The target was a YlbF family regulator from Clostridia.

Target sequence: MNIYDTANKLATEIKQSEEYKEYKKIKEEINQNPELKEKINQFEMARQEMQKLMIKGGQPVEEKAKEIQDIYAKLIQNEKAKQYFDSEIKFSVMIADVNKIISEAIKDVIM

Starting minibinder sequence: MRRLTAREIARILKRFFGDHPEYRPVLELIEESAEEIEEKGSTRFSKEEIKALLEFAQQFGSPTITFLVFVLIAAASQ

The two are predicted to dock like this:
């Protein structure tokens, strides 16, 4: 078995995971609801702007945090949006854990 | 309309990371900071603590985790 066959098998197993299936399902449901999708897009745009400000110097972003919190508060009244945020975290953590396994295995030649 | 409290942020992060010992130090920082914010209305993070929070938040590629940590940092400055 070569390394590329193993990588394809890992990709298949990731797609079979509950984390992937739940995240994919909720994204599809959100894509079928234009109003909800637009509100989630507004949240993502606001978060990206806040992240950019934080990186530039760690300056307090209280007013931007208040604005993004207001968007979030309206979003989580919808159970689909709550499921989106929860499933996104679970999926992202799983992928980060997989990446950590690879990085730790090879860090003696990369570092 | 109900805003996310610092205690709710800590509770959410603990739900996903509480069984990961490698994150225990940053989770303890988050929990302690959240309780101080709820009790006193603010707290103060050192430069080292802000760096640790941002490094934690960014390692997962998760917009949601990043959002939660940034709101906690902003809440500390009220």
């Amino acid at each position: 078995m070569n390394i590329y066959d193993t990588a394809n098998k890992l990709a298949t197993e990731i797609k079979q995971s509950e984390e992937y299936k739940e995240y994919k399902k909720i994204k599809e449901e959100i894509n079928q609801n234009p109003e909800l999708k637009e509100k989630i897009n507004q949240f993502e745009m606001a978060r990206q702007e806040m992240q950019k400000l934080m990186i530039k110097g760690g300056q307090p972003v209280e007013e931007k945090a208040k604005e993004i919190q207001d968007i979030y508060a309206k979003l989580i009244q919808n159970e689909k949006a709550k499921q989106y945020f929860d499933s996104e975290i679970k999926f992202s953590v799983m992928i980060a854990d997989v990446n950590k396994i690879i990085s730790e295995a090879i860090k003696d030649v990369i570092m | 309309m109900r805003r996310l409290t610092a205690r709710e942020i800590a509770r959410i992060l603990k739900r996903f990371f509480g069984d990961h010992p490698e994150y225990r130090p940053v989770l303890e920082l988050i929990e302690e900071s959240a309780e101080e914010i709820e009790e006193k209305g603010s707290t103060r993070f050192s430069k080292e603590e802000i760096k640790a929070l941002l490094e934690f938040a960014q390692q997962f590629g998760s917009p949601t985790i990043t959002f939660l940590v940034f709101v906690l940092i902003a809440a500390a400055s009220q």

All structures and binding effects described here were predicted by computation, and none was measured.

The first variant made S62→N/L68→W in the starting binder, the initial template. S62, in the loop before helix 4, hydrogen-bonded to target E88, while L68 in that helix only grazed target I89. The pair was computed to be strongly unfavorable. No reliable pose emerged, so the contacts offered no explanation, and neither mutation could be singled out.

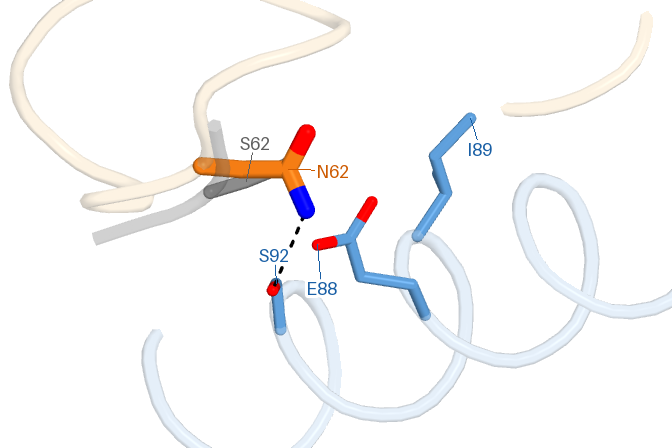
S62→N near target E88, I89 and S92, with the old side chain in gray, the new one in orange and target residues in blue. The close-ups each come from a single predicted structure, whose polar contacts are dashed; only those that persist from model to model count as bonds in the text.

S62→R changed only the serine that bonded to target E88. It too was computed to be strongly unfavorable, and the binder could not be placed with confidence. Arginine might in principle pair with glutamate, but its long side chain probably did not fit where a small hydroxyl had served.

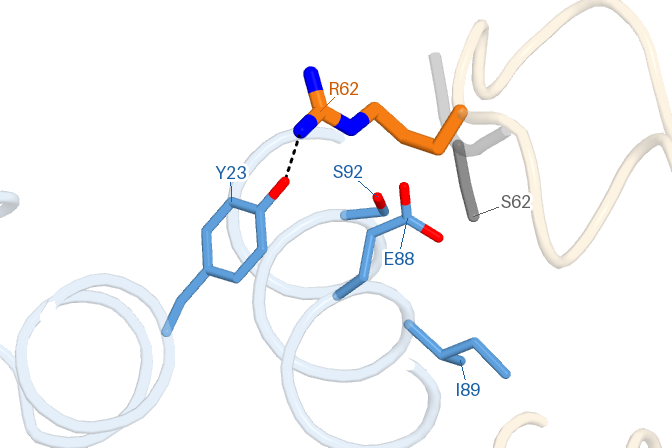
S62→R with target Y23, E88, I89 and S92.

In R3→N/Q58→M, the original R3 of the N-terminal loop lay against target Q69 and formed a salt bridge with D70, and Q58 in helix 3 brushed target Q51. The computed effect was neutral, and the template was kept. N3 hardly reached target D70, and binder L4 lost its backbone hydrogen bond to target Q69. Meanwhile M58 packed against target Q51 and binder T66 bonded to target R47, so gains may have offset losses.

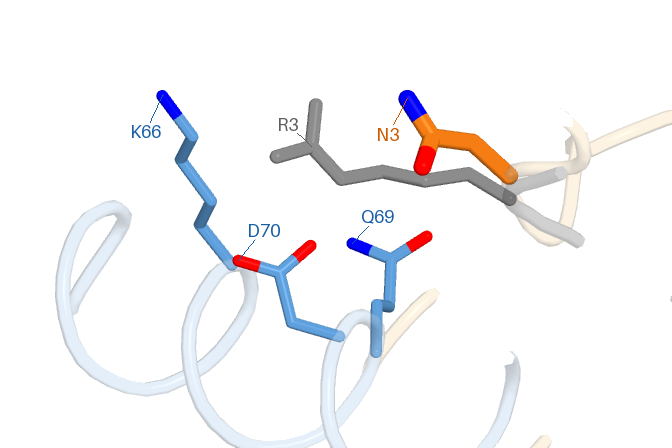
R3→N beside target K66, Q69 and D70.

F17→W enlarged a helix 1 residue that rested on target V93. The mutation was computed to be highly unfavorable. W17 still touched V93, but despite some gains elsewhere, binder T64 lost its backbone hydrogen bond to target E88 and binder P63 left target E44. The larger ring may have shifted the binder enough to disturb the start of helix 4.

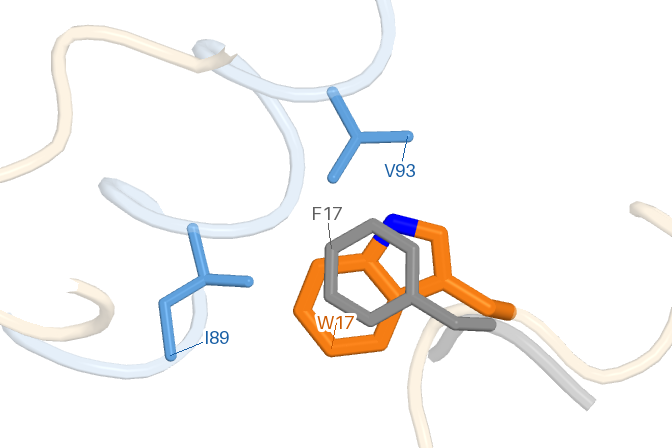
F17→W with target I89 and V93.

F16→Y added a hydroxyl to the neighboring ring, which lay against target D86, I89 and K90. This was computed to be favorable, and the variant became the template. Y16 kept that packing and added a hydrogen bond to target D86, while binder F67 gained contact with target Q69. Tyrosine seemed to suit a patch that offered a carboxylate beside a nonpolar surface.

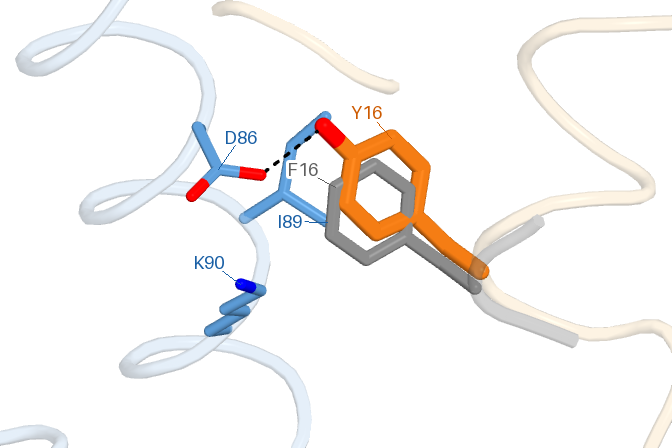
F16→Y against target D86, I89 and K90.

T64→V/F70→Y altered helix 4. T64 packed against target F85 and I89 and hydrogen-bonded to E88 through both side chain and backbone, and F70 covered target M50, Q51 and M54. Together the mutations were computed to be unfavorable. Both new residues kept their packing partners, but V64 no longer bonded to target E88. Valine has roughly threonine's shape without its hydroxyl, making that the likelier cause, although Y70 was not tested separately.

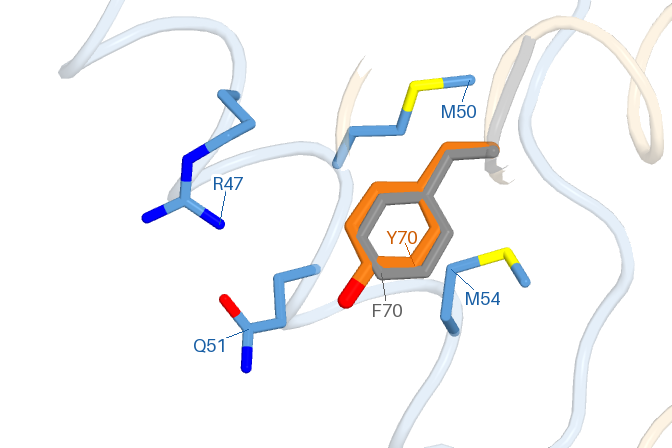
F70→Y among target R47, M50, Q51 and M54.

Next came R3→P/F70→E. In this template R3 touched target K66 and Q69 and paired with D70, while F70 still lay across target M50, Q51 and M54. The computed effect was unfavorable. P3 made no lasting contact, and E70 gained a hydrogen bond to target Q51 but left M50. The cost could have come from the missing salt bridge, from placing a charge beside the methionines, or from both.

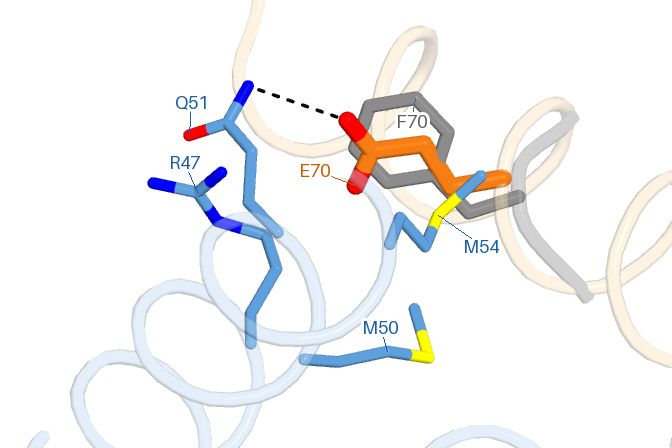
F70→E with target R47, M50, Q51 and M54.

F60→V/A74→V shrank one side chain and enlarged another. F60 in helix 3 sat on target V93 and A96, whereas A74 in helix 4 scarcely reached target M50, V61 and A65. The variant was computed to be favorable, and both mutations were carried forward. V60 made only faint contact, V74 packed against target E62 and A65, and binder H20 and E22 gained contacts with target D97 and K100, respectively. V74 may have filled a gap, or the smaller V60 may have let the binder settle closer.

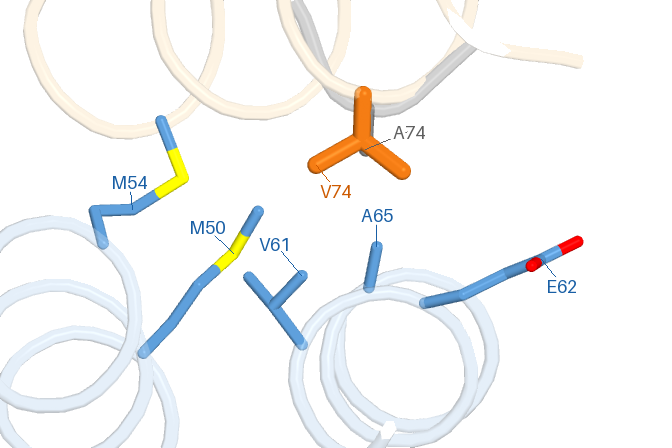
A74→V near target M50, M54, V61, E62 and A65.

M1→H/I50→R replaced the terminal methionine, which lay on target A73 and K74, and a helix 3 isoleucine with no persistent target contact. The pair was computed to be neutral and was not adopted. H1 had no stable partner, and R50 just reached target M54. Either the methionine's packing mattered little or the arginine made up for its loss.

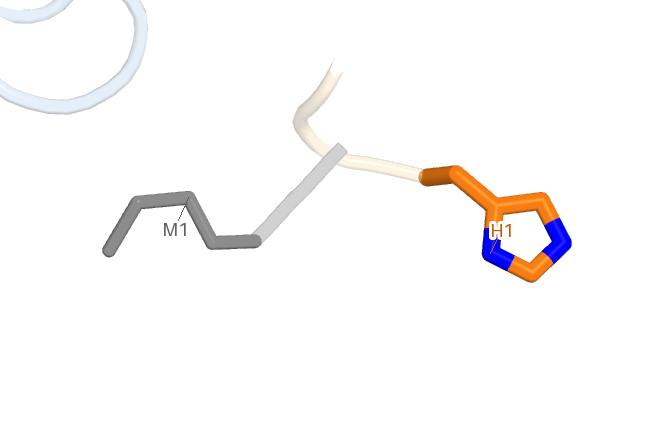
M1→H, with the old binder laid onto the new pose and no target residue close enough to draw.

T64→K/Q78→S exchanged the threonine that bonded to target E88 and packed against F85 and I89, along with the C-terminal glutamine that bonded to target E62. This variant was computed to be strongly unfavorable. K64 kept the packing and found a hydrogen bond to target Y72, but made none to E88 despite its opposite charge, and S78 held no contact. As with T64→V, loss of the E88 bonds was a plausible cause, though the second mutation may have contributed.

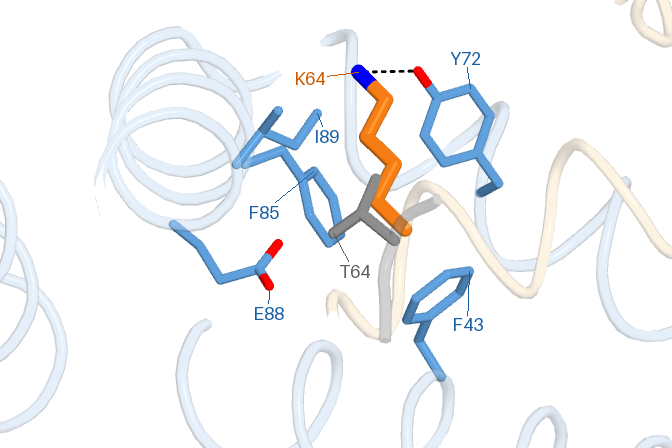
T64→K among target F43, Y72, F85, E88 and I89.

F17→L/I50→R combined a smaller residue at the contact with target V93 and another try of arginine in place of the unengaged I50. The combination was computed to be favorable and became the template. L17 still packed against V93, and R50 hydrogen-bonded to the backbone of target M54. Given the tryptophan result, less bulk at position 17 may have helped, but the new bond could also have played a part.

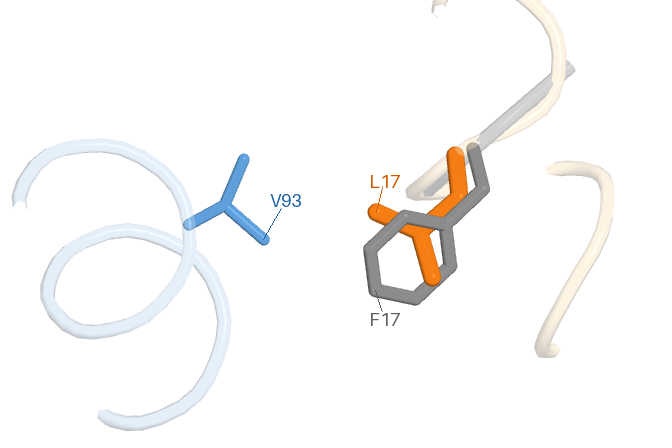
F17→L beside target V93.

S62→N was then made alone, at the serine that bonded to target E88. Its computed effect was strongly unfavorable. N62 touched target I89 and hydrogen-bonded to S92 instead of E88. Binder T64 also lost its backbone bond to E88, and binder I73 left target M54. The serine probably helped seat the whole of helix 4, a role that a hydrogen bond to another partner did not fill.

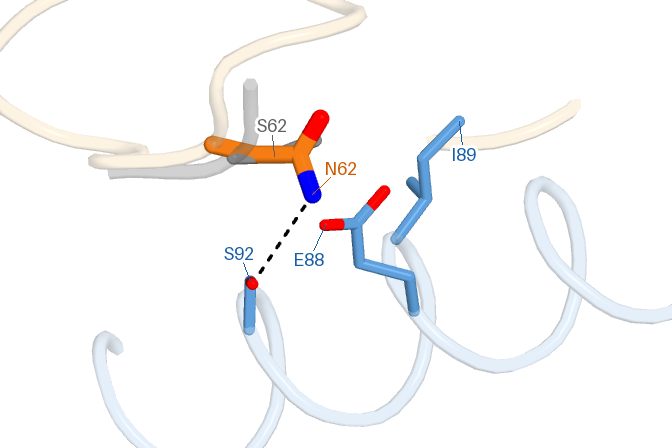
S62→N with target E88, I89 and S92.

V60→L/T66→E changed two residues in marginal contact, V60 with target S92, V93 and A96, and T66 in helix 4 with target R47. The outcome was computed to be neutral, leaving the template unchanged. L60 remained marginal, while E66 formed a salt bridge with target R47 and a hydrogen bond to Q51. These polar contacts may only have repaid the cost of stripping water from the charged groups.

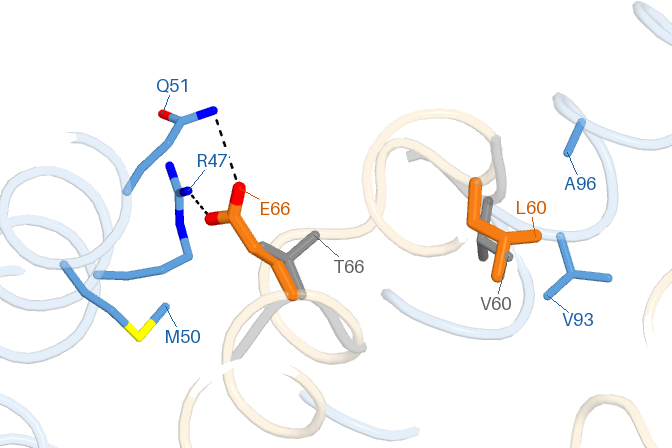
T66→E and V60→L with target R47, M50, Q51, V93 and A96.

In L4→A/I73→L, the original L4 lay against target Y72 and made a backbone hydrogen bond to Q69, and I73 in helix 4 rested on target M54. The pair was computed to be unfavorable. A4 had no stable contact, L73 only skimmed M54, and binder R3 lost its salt bridge to target D70. The L4 side chain had probably pinned the N-terminal loop in place, although the looser contact at position 73 could have shared the blame.

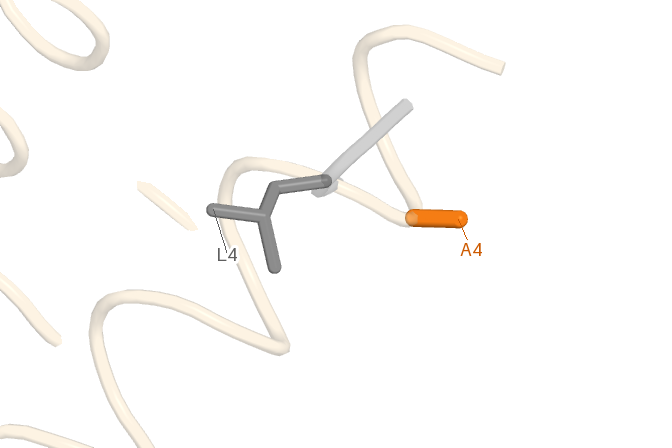
L4→A, with the old binder laid onto the new pose and no target residue near enough to show.

E22→Q/R50→Q removed two charges. E22 in helix 2 formed a salt bridge with target K100 but sat near the like-charged D97, and R50 bonded to the backbone of target M54. The computed effect was neutral, and the template stayed. Q22 still packed against K100, while Q50 hardly touched M54. Relief of repulsion may have balanced the lost bonds, or those bonds may have been worth little.

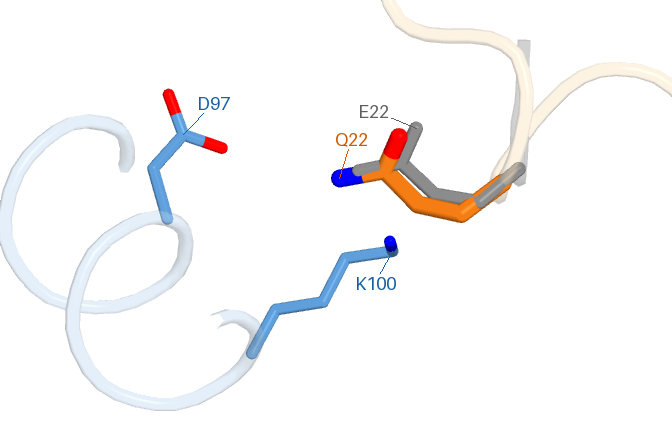
E22→Q near target D97 and K100.

Y16→F took the hydroxyl off the ring that bonded to target D86 and packed against D86, I89 and K90. The reversion was computed to be unfavorable. F16 retained the packing but not the hydrogen bond, and a salt bridge from binder R15 to target D86 did not make up the difference. Single mutations in both directions thus pointed to the value of the hydroxyl.

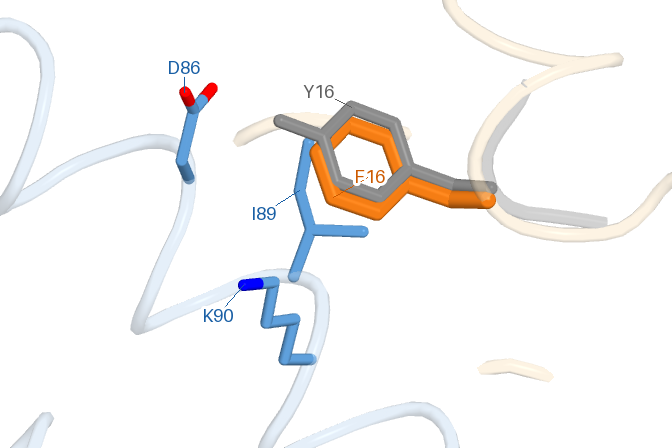
Y16→F against target D86, I89 and K90.

F70→L put an aliphatic side chain in place of the ring on target M50, Q51 and M54. It was computed to be neutral, and F70 was retained. L70 touched the same residues, and binder T66 gained packing against target R47. This methionine-rich patch apparently accepted a nonpolar partner without needing an aromatic one.

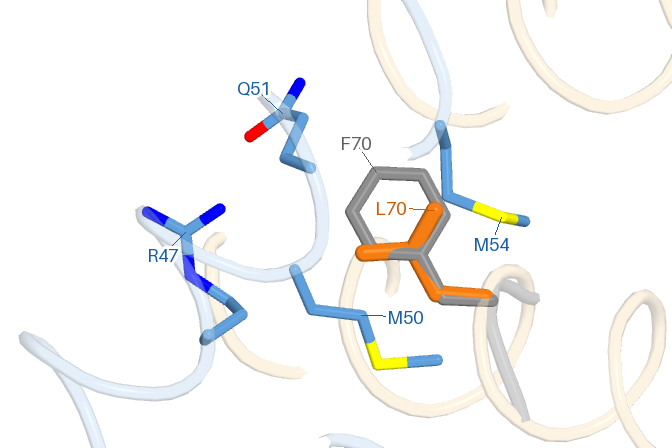
F70→L among target R47, M50, Q51 and M54.

R50→V/S62→K replaced the arginine bonded to the backbone of target M54 and the serine bonded to target E88. The variant was computed to be highly unfavorable. It gave no dependable pose from which to read contacts. The lysine was the likelier cause, since every other variant lacking S62 had fared similarly, whereas one lacking R50 had been tolerated.

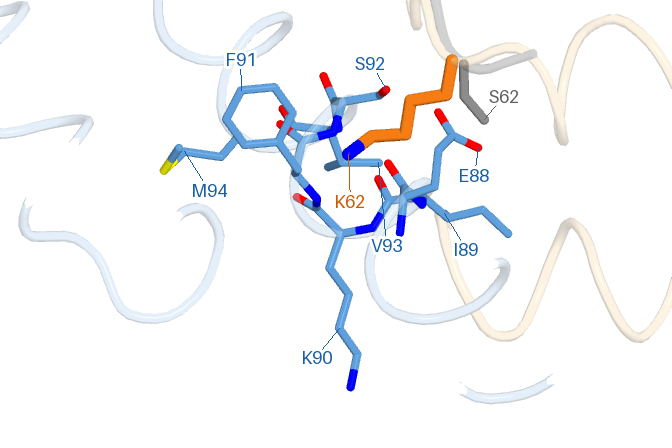
S62→K, with the variant laid onto the earlier design's pose, near target E88, I89, S92 and V93.

The best design overall carried F16→Y/F17→L/I50→R/F60→V/A74→V. It was computed to be far more favorable than the start, and its interface was predicted with confidence.

Final sequence: MRRLTAREIARILKRYLGDHPEYRPVLELIEESAEEIEEKGSTRFSKEERKALLEFAQQVGSPTITFLVFVLIVAASQ

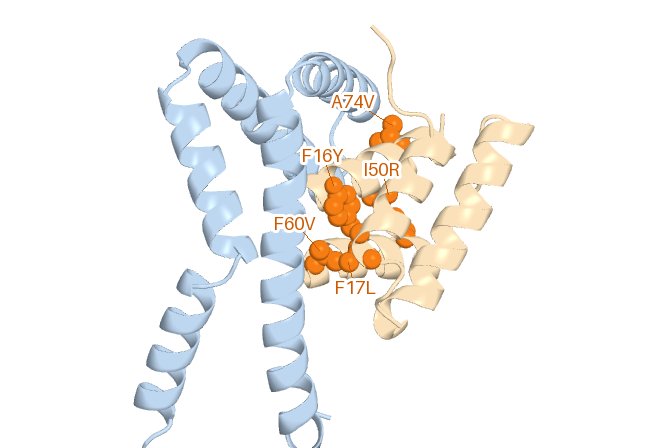
The whole final complex, with the target in pale blue, the binder in pale orange and side chains that differ from the start as orange spheres.

Above all, the predictions favored small hydroxyl residues facing target E88, namely binder S62 and T64 at the start of helix 4. The evidence was firmest for S62, because T64 was changed only in pairs. The rest of that helix supplied nonpolar packing, with F67 against target F43, R47, I68, Q69 and Y72, phenylalanine or leucine at position 70 on target M50 and M54, and I73 on target M54. F67 was never varied, so its importance rested on the modelled structure alone.

On helix 1, the predictions favored tyrosine at position 16, bonding to target D86 while packing against I89 and K90. Moderate nonpolar side chains, L17 and V60 near target V93 and V74 near target A65, arrived in favorable pairs and earned no individual credit. The N-terminal loop appeared best served by keeping L4 against target Y72.

The changes to avoid were larger residues at binder position 62, even positive ones, tryptophan at 17 and removal of the hydroxyl at 16, and probably also loss of the hydroxyl at 64 or a charge at 70. Variants that added or removed salt bridges at binder positions 66 and 22 left predicted binding about the same, which suggested that this target rewarded close fit and well-placed hydroxyls more than extra charge pairs.